# Reviewing a nanobody against an archaeal ParE toxin

A phenylalanine on a helix, with aliphatic side chains nearby and charged or polar ones around them, is the landmark of this site. It belongs to an archaeal ParE, the toxin of a type II parDE toxin-antitoxin system, and the binder is a nanobody of 123 residues. All structures and binding effects here are computed, and none of these nanobodies has been made or tested.

Target sequence: MLLNIMYEIRSIPLFDDVFSKIIPLNKQDDFKRRILKLSENPYAGKPLGYKYLREIKLDKFRVYYMVFDKEVIVLLITVSDKKTQKKTIDFIKQNTHLFKEIVKNINNKGVM

Starting nanobody: QVQLVESGGGLAQAGGSLRLSCAASGRTDNTYTMAWFRQPPGKEREFVAAGIWIFDVTYYADSVKGRFTISRDNAKNTVYLQMNSLKPEDTAVYYCAASKSPLYETESDYAYWGQGTQVTVSS

Predicted complex (target, then binder):
Amino acid sequence: MLLNIMYEIRSIPLFDDVFSKIIPLNKQDDFKRRILKLSENPYAGKPLGYKYLREIKLDKFRVYYMVFDKEVIVLLITVSDKKTQKKTIDFIKQNTHLFKEIVKNINNKGVM
Amino acid sequence: QVQLVESGGGLAQAGGSLRLSCAASGRTDNTYTMAWFRQPPGKEREFVAAGIWIFDVTYYADSVKGRFTISRDNAKNTVYLQMNSLKPEDTAVYYCAASKSPLYETESDYAYWGQGTQVTVSS
């Protein structure tokens, strides 16, 4: 018997701002719908060296996210095109501690 | 490991313009966020503007929106602050700052600081 655990999808301001800037307006609703599927299958994306750090490909764009199993959260980090993928991954790896702290703060506030 | 040098400060009249530059040198490949802060006379240092350059997003304090523009010359590792419609309350020492963090608004988010450049706006 498989349990179907639904992950809460959260974003940081960087994600919201980059998504709004680079994703064409007429594609944004479709992309949001495809991202929301991560709630049911957070590990659907390609692993980026760590199990918890993933990307999904939406047309020519990549959405980067982290999976937090204990908190049951998917944290959306940012978006890039193919050309900036490596630099984006390096940026995320350099800031992993910050993203973990963000999720801890979400979990603490949500309990009350 | 990263050195920041500001230039372009000086005296301007109200309504005038100045352009500040911040030249970055050293290990700059991890300086994802670059910003301007300012310290008015007798006040604490406050956020002015920032850019997270690998994503080409920018942010501004409410007091400078529409008047100031932050930009970057990628080829020269130089960040600019174009200051238009200057007011006497813009008088301050302006500091360039750099960080690997996407957080941009607080002094503690920044690891590297320039020495500052004085901007004085007369009425």

Numbering runs sequentially along each chain and follows no antibody scheme. The landmark is target F91, which the starting nanobody meets with Y32 from CDR1, I54 and F55 from CDR2, and P102 from CDR3. CDR2 also reaches target L14, D17, V18 and K21, while CDR3 extends to target N95 and L98. Each step makes a change to the working design, the best one so far, and is judged against it.

## Step 1: I54L

Binder I54, in CDR2, rests against target F91. Replacing it with leucine improves predicted binding, and the change is kept. L54 still meets F91 and adds target K87, while binder I52 gains contact with target L14. Leucine branches farther from the backbone, which probably helps it span the aromatic ring and the lysine's hydrocarbon stem.

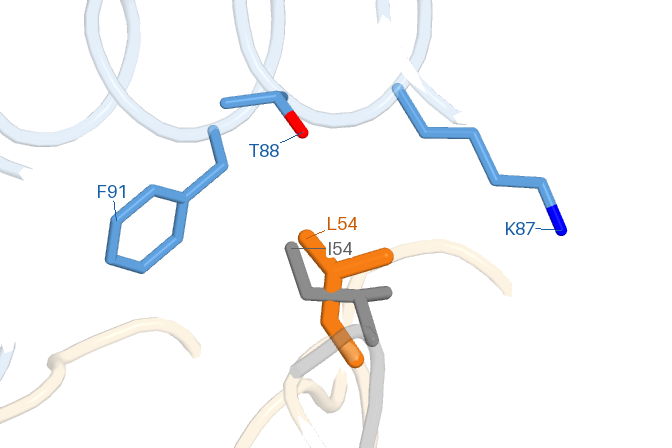
I54L beside target K87, T88 and F91, with the old side chain gray, the new one orange and target residues blue. Throughout, dashed lines are the polar contacts of just the one model drawn; the text counts only contacts that most of the models share.

## Step 2: D56Q

In CDR2, binder D56 hydrogen-bonds through its backbone to target K21, with which it also forms a salt bridge in the starting model. With glutamine here the modelled interaction gets weaker, so D56 stays. Q56 only grazes K21. CDR1 shifts too: binder N30 trades its hydrogen bond to target Q94 for one to target K87, and binder Y32 loses its Q94 bond and F91 contact. The negative charge may help hold the loop near the lysine.

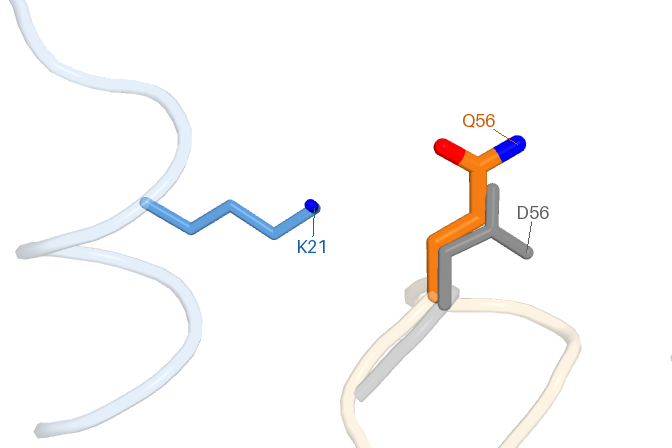
D56Q next to target K21.

## Step 3: F55Y

Binder F55, in CDR2, sits among target L14, V18, T78, T88 and F91. Tyrosine adds a hydroxyl to its ring. Computed binding goes down sharply, and F55 is retained. The variant cannot be placed on the target reliably, so its contacts are unknown. One plausible cause is that the hydroxyl finds neither room nor a partner at the tip of a largely nonpolar pocket.

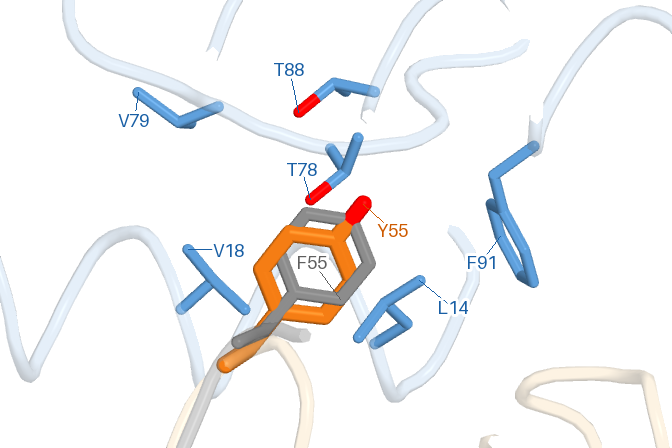
F55Y with target L14, V18, T78, V79, T88 and F91.

## Step 4: L54Y

Tyrosine replaces binder L54, which lies across target K87 and F91. Predicted binding is greatly reduced, and leucine remains. No dependable model of the complex emerges. Since isoleucine and leucine both fit, the long, rigid ring may be too much for this space.

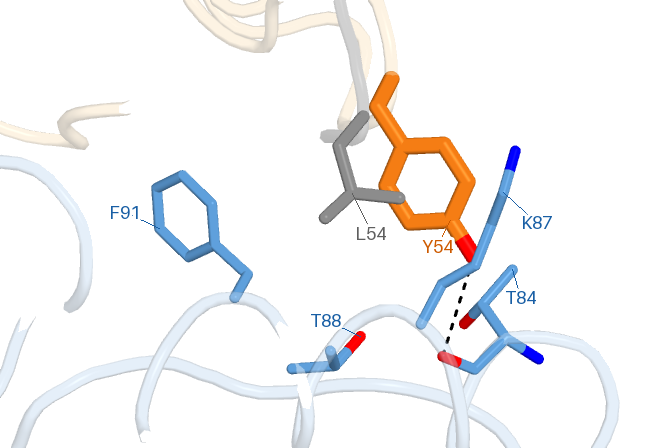
L54Y near target T84, K87, T88 and F91.

## Step 5: S101Y

Binder S101, in CDR3, only brushes target N95 and L98. With tyrosine in its place, the modelled interaction gets much weaker and the change is dropped. The binding arrangement becomes uncertain. Light contact need not mean spare room: a large ring could collide with the target or displace neighboring binder P102.

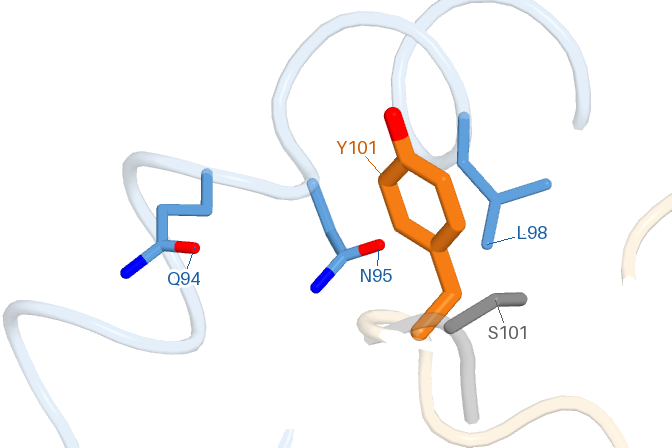
S101Y laid onto the earlier design's pose, beside target Q94, N95 and L98.

## Step 6: Y32F

In the working design, CDR1 residue Y32 leans on target F91 and Q94 and hydrogen-bonds to Q94. Phenylalanine removes its hydroxyl. Computed binding goes down, so tyrosine stays. F32 touches both target residues but lacks the hydrogen bond, which is the likely source of the loss.

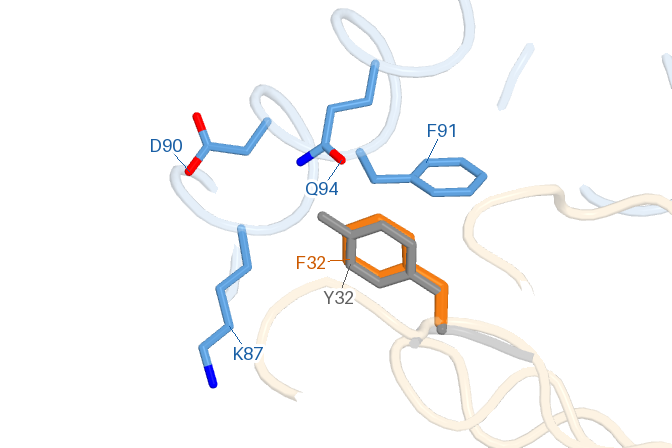
Y32F with target K87, D90, F91 and Q94.

## Step 7: V57L

Binder V57, in CDR2, contacts target D17 and V18. Lengthening it to leucine improves predicted binding, and L57 joins L54 in the working design. The new residue rests on D17 alone. Elsewhere, binder I52, Y59 and P102 lose close packing with target L14, D17 and N95, respectively. These contacts do not explain the gain, though leucine may cover the helix surface better or suit the loop's shape.

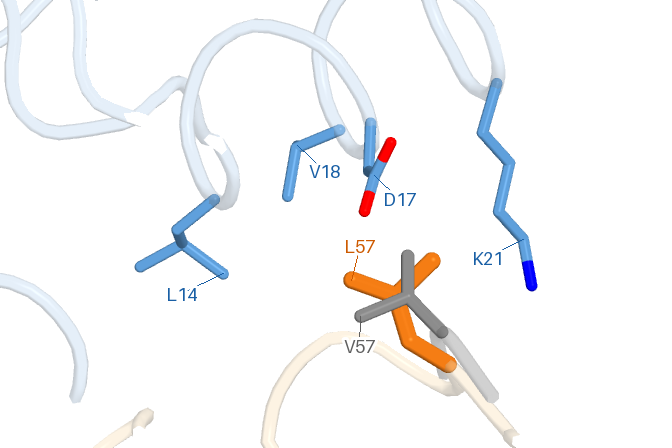
V57L beside target L14, D17, V18 and K21.

## Step 8: L54E

Glutamate puts a negative charge in place of binder L54, which touches target K87 and F91. The modelled interaction gets far weaker, and L54 is kept. E54 contacts K87 without forming a salt bridge and no longer meets F91, while binder Y32 loses its hydrogen bond to target Q94. Despite the nearby lysine, this position appears to need a nonpolar side chain against the ring.

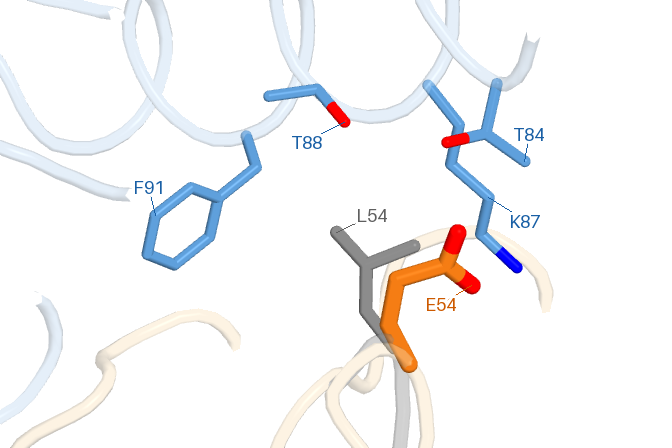
L54E near target T84, K87, T88 and F91.

## Step 9: P102I

CDR3 residue P102 nestles against target L14, F91 and L98. When it becomes isoleucine, computed binding goes down steeply, so proline stays. I102 touches the same target residues, leaving the loss unexplained by contacts. Proline's ring restricts the backbone and may hold CDR3 in a shape that isoleucine cannot maintain.

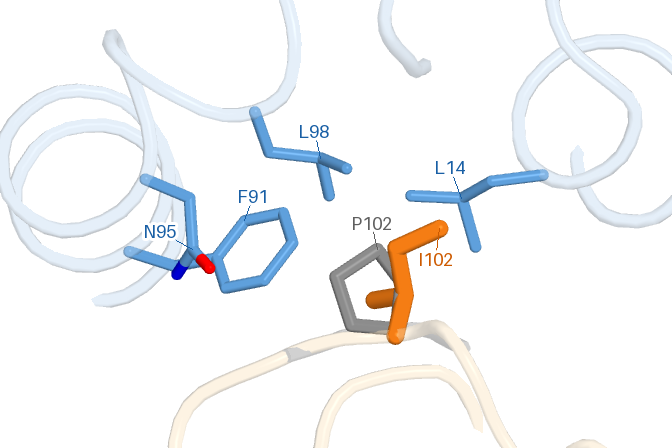
P102I among target L14, F91, N95 and L98.

## Step 10: F55W

Tryptophan brings a larger ring system to binder F55's pocket of target L14, V18, T78, T88 and F91. Predicted binding is essentially unchanged, and the working design keeps F55. W55 loses T88 but holds the other contacts. It also hydrogen-bonds to the backbone of target V79 and, through its own backbone, to target K21. Bulk alone therefore seems not to explain the tyrosine result. Tryptophan's ring NH can reach a partner, whereas tyrosine's hydroxyl may not.

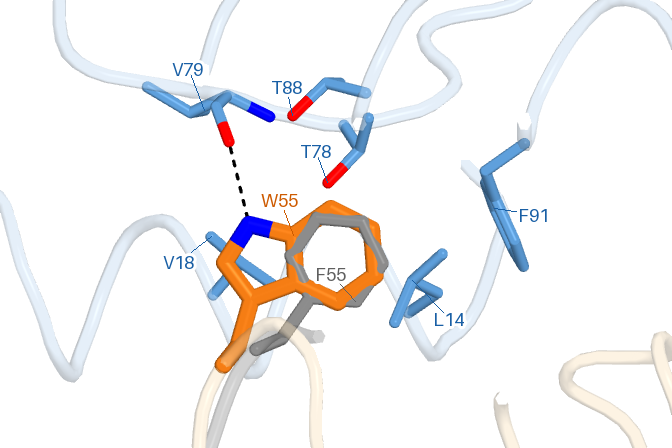
F55W with target L14, V18, T78, V79, T88 and F91.

## Step 11: Y59S

Binder Y59, in CDR2, hydrogen-bonds to target D17. Serine offers a hydroxyl on a much shorter side chain. Predicted binding is severely reduced, and Y59 remains. The model settles on no trustworthy complex. Serine probably cannot reach the aspartate, and the missing ring may also have supported the loop.

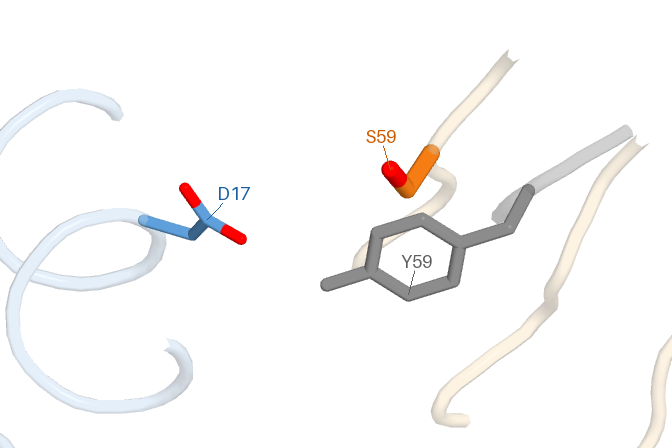
Y59S beside target D17.

## Step 12: Y32V

Valine replaces binder Y32, which touches target F91 and hydrogen-bonds to target Q94. The modelled interaction gets weaker, so the change is set aside. V32 still meets F91 but makes no bond to Q94, and binder N30 loses its hold on Q94 as well. Together with Y32F, this suggests that nonpolar contact supplies only part of what tyrosine offers.

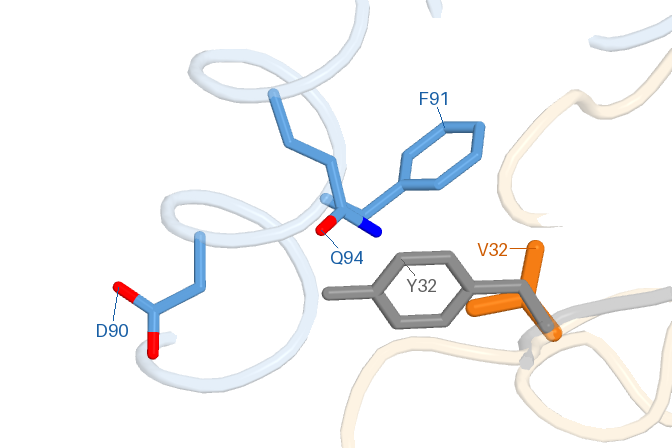
Y32V near target D90, F91 and Q94.

## Step 13: I52E

CDR2 residue I52 makes only slight contact with target L14. Changing it to glutamate sends computed binding far down, and isoleucine is retained. The variant has no reliable placement on the target. A charge beside the leucine is probably costly to shield from water, and I52 may also brace the binder's own loop.

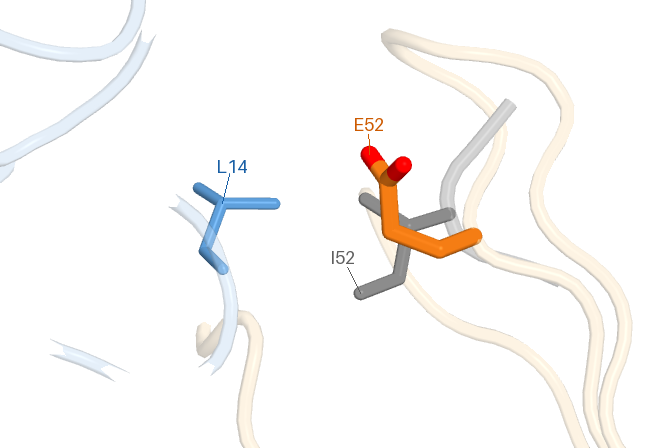
I52E next to target L14.

## Step 14: N30H

Binder N30, in CDR1, lies against target Q94 and hydrogen-bonds to it. With histidine here, predicted binding is about the same, and N30 stays. H30 keeps the contact, but neither it nor binder Y32 hydrogen-bonds to Q94. Histidine's packing may compensate, or these bonds may matter less than the Y32 variants suggest.

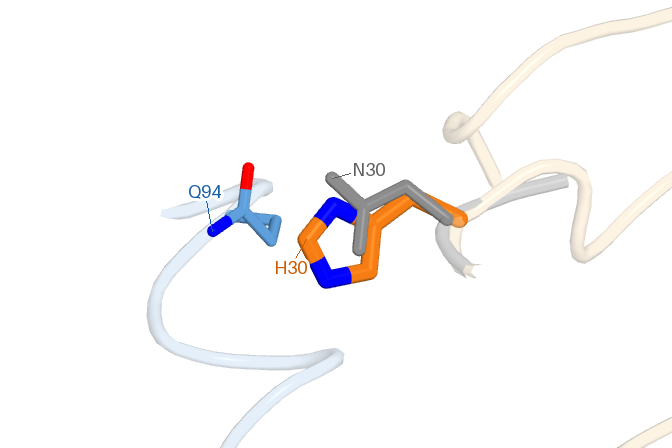
N30H next to target Q94.

## Step 15: I52M

Methionine offers a longer, flexible, nonpolar replacement for binder I52, which just grazes target L14. Predicted binding is reduced, so I52 remains. M52 presses against L14, binder Y59 regains packing with target D17, and binder N30 and T31 pick up target K87. However, N30 leaves target Q94 and binder Y32 leaves target F91. The longer side chain seems to shift the binder, suggesting that shape matters here as well as polarity.

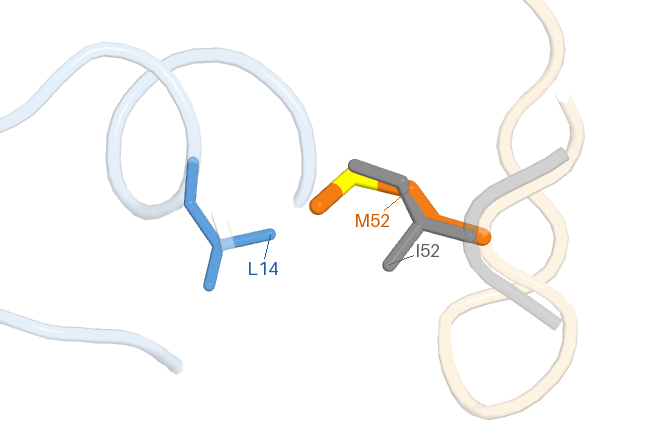
I52M next to target L14.

## Step 16: L57S

Binder L57, which rests on target D17, becomes a small, polar serine. Computed binding goes down heavily, and leucine is kept. S57 hydrogen-bonds to D17, while binder Y59 loses its own bond to that residue. The exchange appears to be a poor one. Across serine, valine and leucine, more nonpolar bulk goes with stronger predicted binding.

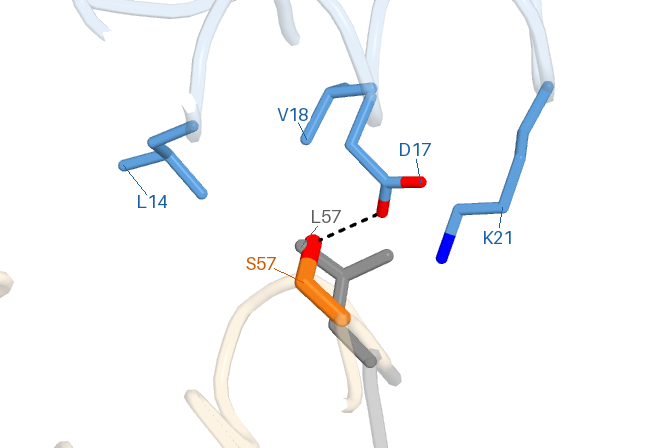
L57S beside target L14, D17, V18 and K21.

## Step 17: L54Y

Tyrosine is tried again at binder L54, against target K87 and F91, now with L57 in the loop. The modelled interaction gets much weaker, and L54 stays. Once more the complex cannot be modelled with confidence, so the poor fit probably belongs to position 54 itself, whether valine or leucine occupies position 57.

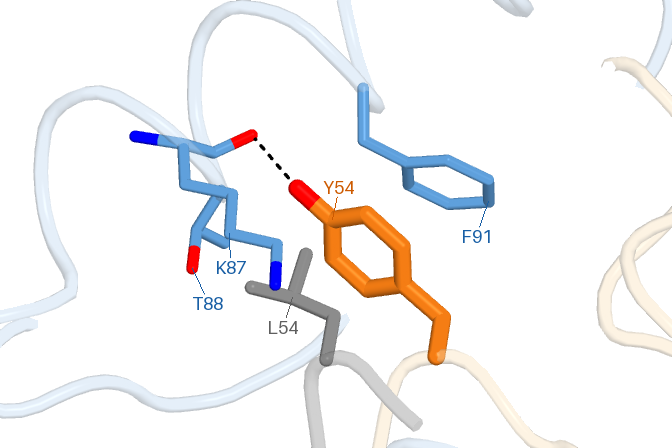
L54Y near target K87, T88 and F91.

## Step 18: D109S

Binder D109, in CDR3, has no consistent contact with the target. Serine removes its charge. Predicted binding is improved, and the change enters the working design. S109 makes no lasting contact either, so the interface offers no direct explanation. An effect on loop shape or overall charge is possible.

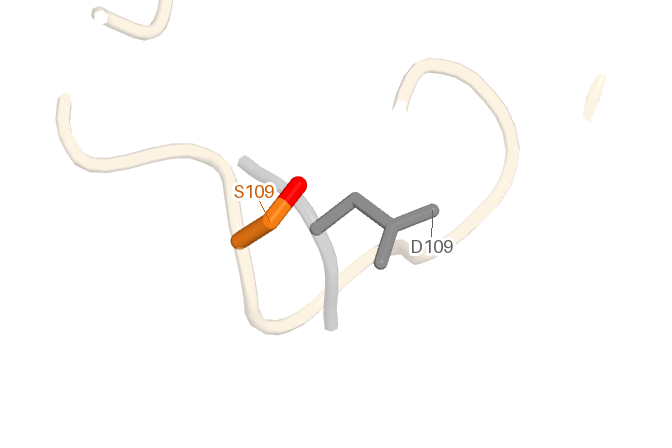
D109S, with no target residue close enough to be drawn.

## The resulting design

The best design carries I54L/V57L/D109S. Its predicted binding is much improved over the start, and its interface is modelled with confidence.

Final nanobody: QVQLVESGGGLAQAGGSLRLSCAASGRTDNTYTMAWFRQPPGKEREFVAAGIWLFDLTYYADSVKGRFTISRDNAKNTVYLQMNSLKPEDTAVYYCAASKSPLYETESSYAYWGQGTQVTVSS

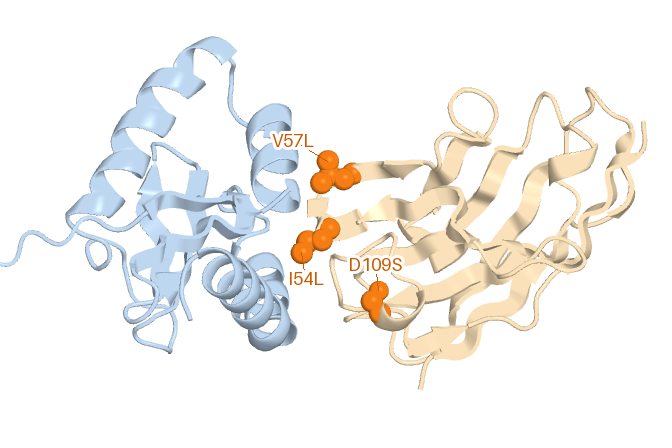
The whole final complex, with the target pale blue, the binder pale orange and side chains that differ from the start as orange spheres.

## What this target wants from a binder

The predictions favor a nonpolar core around target F91. At binder position 55, phenylalanine fills the pocket formed with target L14, V18, T78 and T88, and tryptophan does about as well. Leucine suits position 54, across target K87 and F91. Proline suits position 102, against F91 and target L98, which binder L103 also covers. Isoleucine is the best residue tried at position 52.

Around that core, the models favor binder L57 resting on target D17, with binder Y59 supplying the hydrogen bond. They also favor binder D56 near target K21 and binder Y32 reaching target Q94, while the backbone of binder K100 bonds to target N95. Binder position 30 accepts asparagine or histidine, and serine is preferred to aspartate at position 109, away from the interface.

The largest predicted losses come from glutamate at binder positions 52 or 54, tyrosine at 54, 55 or 101, serine at 57 or 59, and isoleucine at 102. A nearby target charge is a poor reason to give up nonpolar packing here, and an added contact does not by itself mean stronger predicted binding.